The target is an endoflagellar protein from Eubacteriales.

Target sequence: MIELTQLNGISFSLNEQLIEIIESIPETKISLTNGRYYLVKESREEITEKIIKFEQNVFKHIIGPKMQPEE

Starting minibinder sequence: SKESNRYQKNFLQDMARRAKRIIKKFKAKGSKESKETAAALEKLIPLLEKYAGAKKGGLFKLAKDKEAIANLKKVPFVAAGLLPLAAFVELHNQ

All structures and changes in binding described here are computed predictions, not laboratory measurements.

The first mutant, F11P/P84Y, scores far below the starting design, which remains the current lead. Originally, binder Phe11 rests against target Phe59, and binder Pro84 against target Glu55. The mutant cannot be placed reliably, so its contacts are unknown. Proline lacks the backbone NH that a helix needs and may disrupt binder helix 1, but the bulky tyrosine could also be responsible.

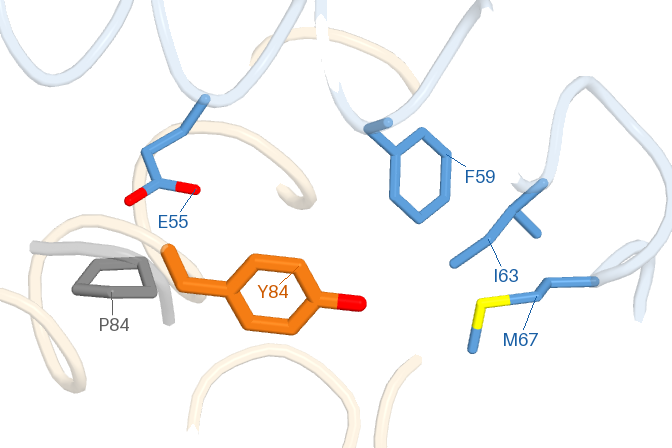
P84Y near target Glu55, Phe59, Ile63 and Met67, with the old side chain gray, the new one orange and target residues blue. These views use one predicted model apiece and draw its polar contacts as dashes; a bond that most other predictions lack is treated as absent in the text.

With F77E/P84N, predicted binding is essentially unchanged. The binder's loop residue Phe77 lies against target Arg44, Glu45 and Thr48. Glutamate still touches the arginine and threonine, though it brings a like charge near Glu45. Binder Asn84 meets target Glu55 as proline did. The pair is tolerated but not carried forward.

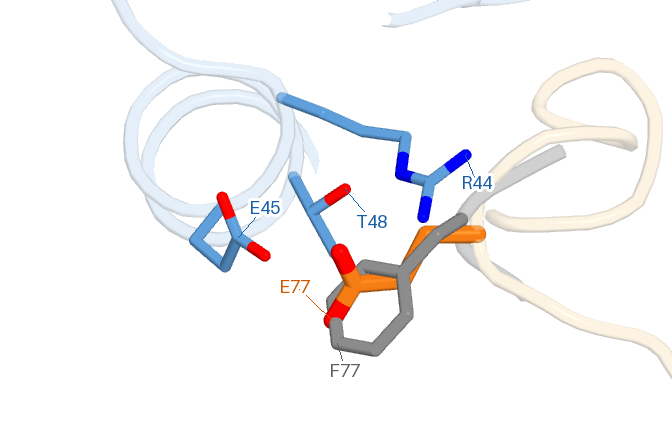
F77E beside target Arg44, Glu45 and Thr48.

V78Y/L83N makes the modelled interaction much weaker. Binder Tyr78 keeps the backbone hydrogen bond to target Ile22 and adds packing against that residue and target Arg44. Binder Leu83, however, sits against target Thr48, Ile51 and Ile52, and asparagine reaches only the isoleucines. A polar amide on this greasy patch is a plausible cost, though the two mutations are not separated.

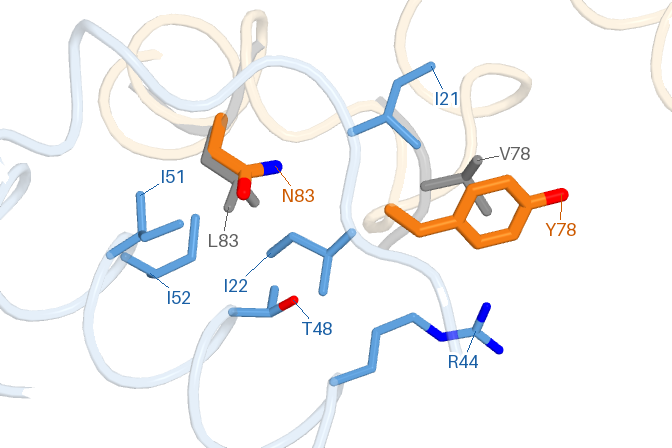
V78Y/L83N with target Ile21, Ile22, Arg44, Thr48, Ile51 and Ile52.

P84L/L91P is predicted to diminish binding sharply. Both positions lie in binder helix 5, where Pro84 contacts target Glu55 and Leu91 contacts target Gln56 and Lys60. No dependable arrangement of the complex emerges. The new proline may distort the helix, but this pair cannot show what the leucine contributes.

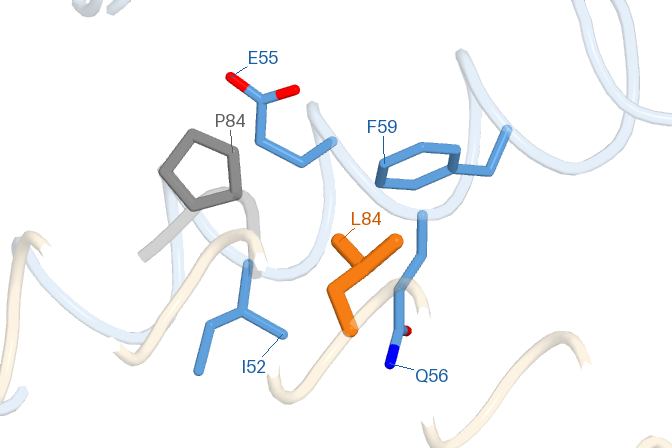
P84L, overlaid on the earlier design's pose, near target Ile52, Glu55, Gln56 and Phe59.

N5H/F88L scores below the current lead. Binder Asn5 only grazes target Glu71, and histidine finds no stable partner. Binder Phe88 spans target Phe59 and Met67, whereas leucine reaches just Phe59, and binder Tyr7 and Gln8 also lose Met67. Since position 5 is peripheral, removing the aromatic ring seems the likelier cause.

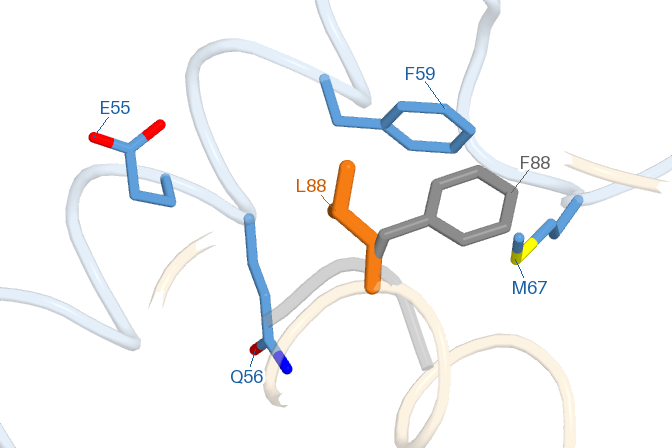
F88L among target Glu55, Gln56, Phe59 and Met67.

The modelled interaction gets weaker with L91I. Isoleucine keeps leucine's contact with target Gln56 but loses target Lys60, and elsewhere the salt bridge from binder Glu33 to target Arg44 disappears. The two side chains are isomers, so shape probably matters: isoleucine branches closer to the backbone and is less at ease in a helix.

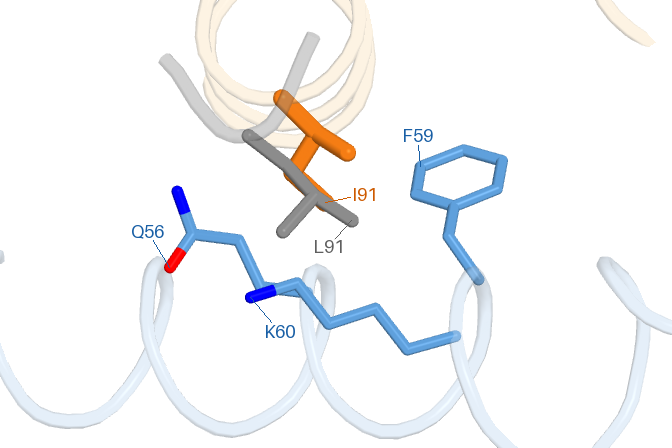
L91I beside target Gln56, Phe59 and Lys60.

L83Y is predicted to diminish binding. Where binder Leu83 nestles against target Thr48, Ile51 and Ile52, tyrosine retains only Ile51, and the backbone of binder Ala87 loses its hydrogen bond to target Gln56. Taken with the earlier asparagine, this suggests a site suited to a medium-sized aliphatic side chain.

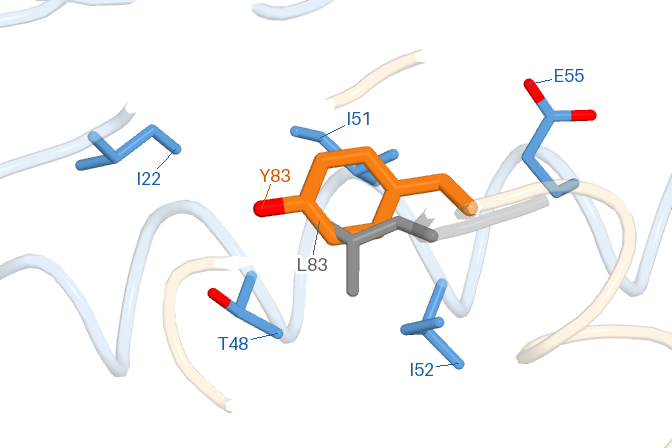
L83Y with target Ile22, Thr48, Ile51, Ile52 and Glu55.

S4M is predicted to boost binding and becomes the current lead. Near the start of binder helix 1, serine touches target Met67, while methionine instead reaches target Ile62, Ile63 and Glu70. Binder Ser1 gains a hydrogen bond to that glutamate, and target Met67 trades binder Tyr7 and Gln8 for Leu91. The long, flexible side chain probably helps by covering hydrophobic surface beyond serine's reach.

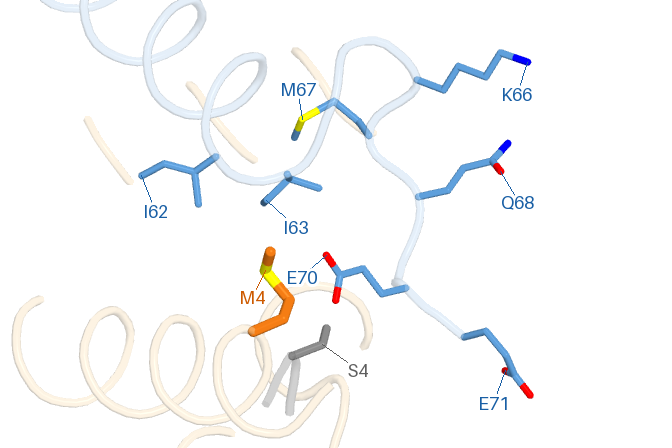
S4M near target residues including Ile62, Ile63, Met67 and Glu70.

S1E/R21E falls far below the current lead. Binder Arg21, in helix 1, forms a salt bridge with target Glu20 and a hydrogen bond to the backbone of target Thr33. Glutamate loses both and sets a negative charge beside Glu20. At the binder's amino terminus, Glu1 gives up the hydrogen bond to target Glu70. Either mutation could hurt, as each replaces the partner of an acidic residue with another acid.

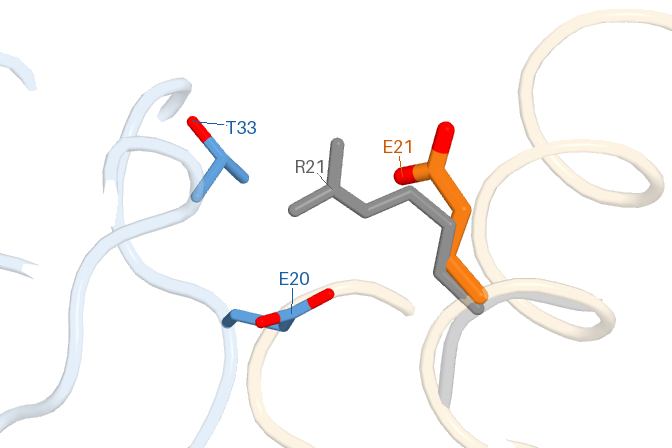
R21E beside target Glu20 and Thr33.

With L91P alone, the modelled interaction gets much weaker. Binder Leu91 now lies against target Gln56, Lys60 and Met67, and proline holds none of them. The binder also shifts, with its Phe11 moving from target Phe59 to Glu55. Lost packing and a disturbed helix are both likely, and this mutation could account for much of the P84L/L91P result.

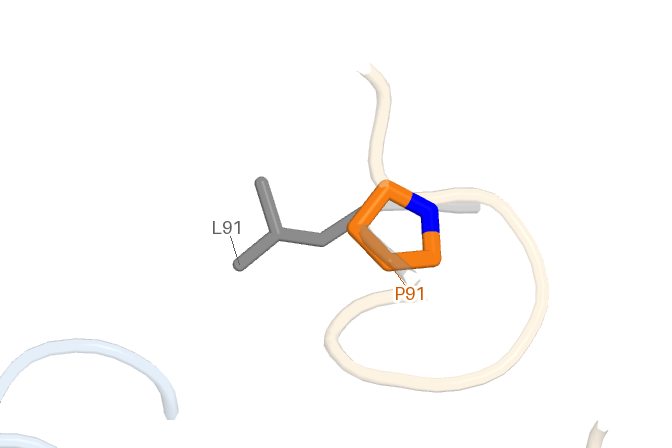
L91P, with the old binder overlaid on the new pose and no target residue near enough to draw.

E90D scores about level with the current lead and is not kept. In binder helix 5, Glu90 only brushes target Ile52 and Gln56, while the shorter aspartate forms a hydrogen bond to Gln56. Binder Met4 meanwhile loses target Glu70. A new hydrogen bond need not bring a gain, since polar groups give up bonds to water to make it.

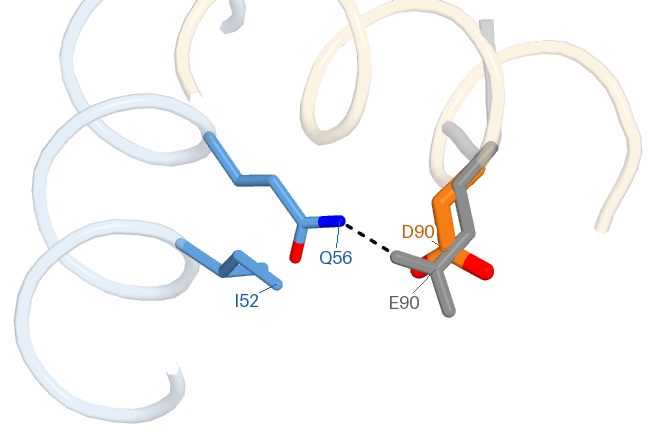
E90D near target Ile52 and Gln56.

F26M/A86V makes the modelled interaction stronger, and both mutations join S4M in the current lead. Neither old side chain has a stable target contact in the S4M design. Now binder Met26 leans on target Ile21, and binder Val86 lightly touches target Ile52. The salt bridge from binder Glu33 to target Arg44 also returns. Better hydrophobic fit is a reasonable explanation, but neither mutation can be credited alone.

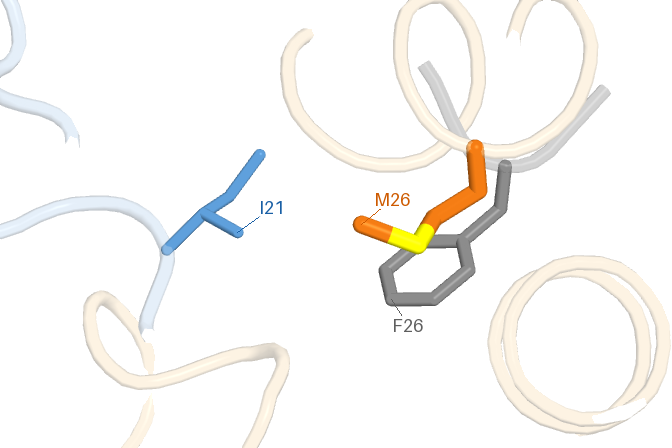
F26M beside target Ile21.

A79N/A80F scores far below the current lead. Binder Ala80 makes a backbone-to-backbone hydrogen bond with target Glu20 and tucks against Ile21 and Ile22 on the same target strand. Phenylalanine lies against target Ile22, Arg44 and Thr48 without that bond, and the backbone bond from binder Val78 to target Ile22 goes too. Binder Asn79 loses alanine's faint touch on target Glu20. The large ring may pry the backbones apart, although asparagine could contribute.

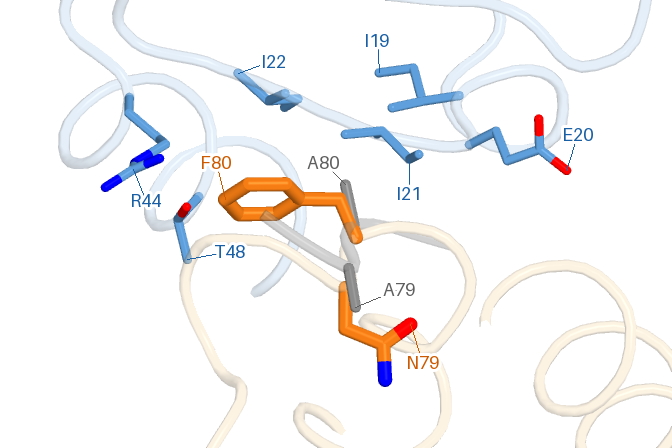
A79N/A80F with target Ile19, Glu20, Ile21, Ile22, Arg44 and Thr48.

Predicted binding diminishes with P84D. Binder Asp84 gains a hydrogen bond to target Gln17 but stays against target Glu55, putting two negative charges together. Repulsion is a likely reason, because asparagine, similar in size but neutral, is tolerated here in F77E/P84N.

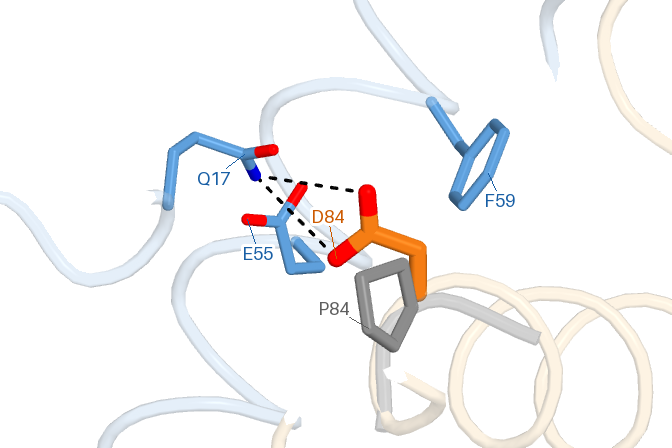
P84D near target Gln17, Glu55 and Phe59.

For K29R/F88N, the modelled interaction is much weaker. Arginine in the binder loop preserves lysine's salt bridge and packing with target Glu23. Binder Phe88, by contrast, covers target Phe59, Ile63 and Met67, and asparagine keeps only Phe59. As with N5H/F88L, the contacts point to the missing ring, though neither mutant isolates it.

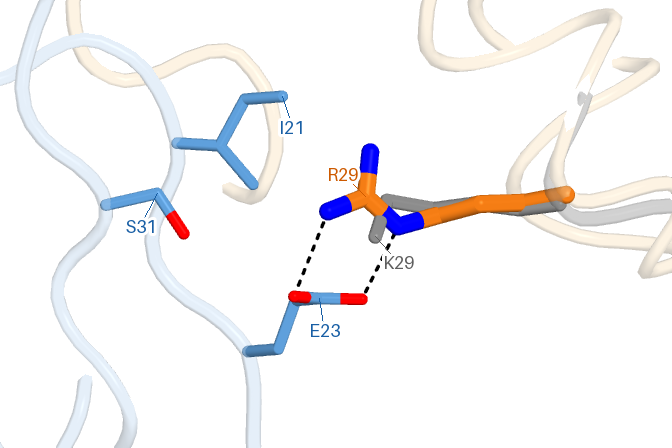
K29R beside target Ile21, Glu23 and Ser31.

P76K scores above the current lead and is carried forward. Pro76, in binder helix 4, has no lasting contact with the target. Lysine lies along target Thr48 and forms a salt bridge with target Glu49, while binder Ala80 picks up target Ile19. The gain plausibly reflects both parts of lysine, a hydrocarbon stem for packing and a positive tip for the acid.

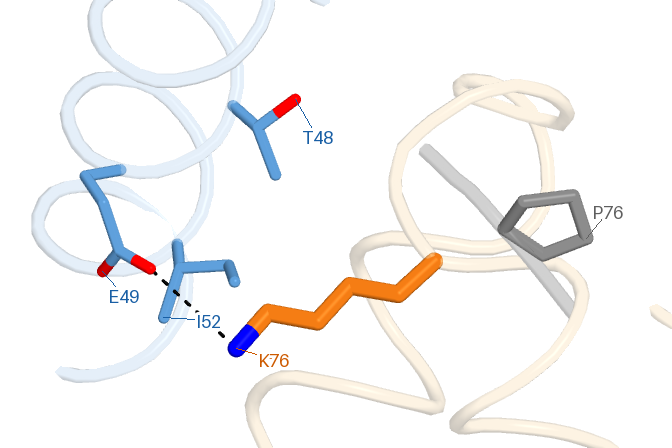
P76K with target Thr48, Glu49 and Ile52.

The best design overall carries S4M/F26M/P76K/A86V. It scores far above the start, and its interface is predicted with confidence.

Final sequence: SKEMNRYQKNFLQDMARRAKRIIKKMKAKGSKESKETAAALEKLIPLLEKYAGAKKGGLFKLAKDKEAIANLKKVKFVAAGLLPLVAFVELHNQ

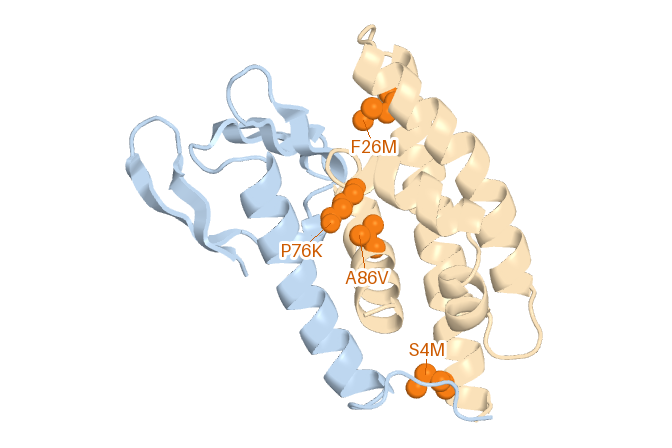
The final complex, with the target pale blue, the binder pale orange and side chains that differ from the start as orange spheres.

The predictions favor a binder that covers the target's hydrophobic surface from Ile51 to Met67. On the binder, that means leucine at 83 and 91, an aromatic ring at 88 and a long nonpolar side chain at 4, supported by Tyr7, Phe11 and Phe60. Binder Met26 and Val86 are favored as a pair. Along the target strand from Glu20 to Ile22, binder Val78, Ala80 and Gly81 supply backbone hydrogen bonds, which appear to need a small residue at 80.

Around these contacts, the models favor complementary charges: binder Arg21 and Lys25 for target Glu20, binder Lys29 for target Glu23, binder Lys76 for target Glu49, and binder Glu33 for target Arg44. They argue against acids at binder positions 21 and 84, tyrosine or a polar amide at 83, smaller side chains at 88, and new prolines within the contacting helices. Of these cautions, those for L83Y, P84D and L91P are firmest, because each mutation is assessed alone.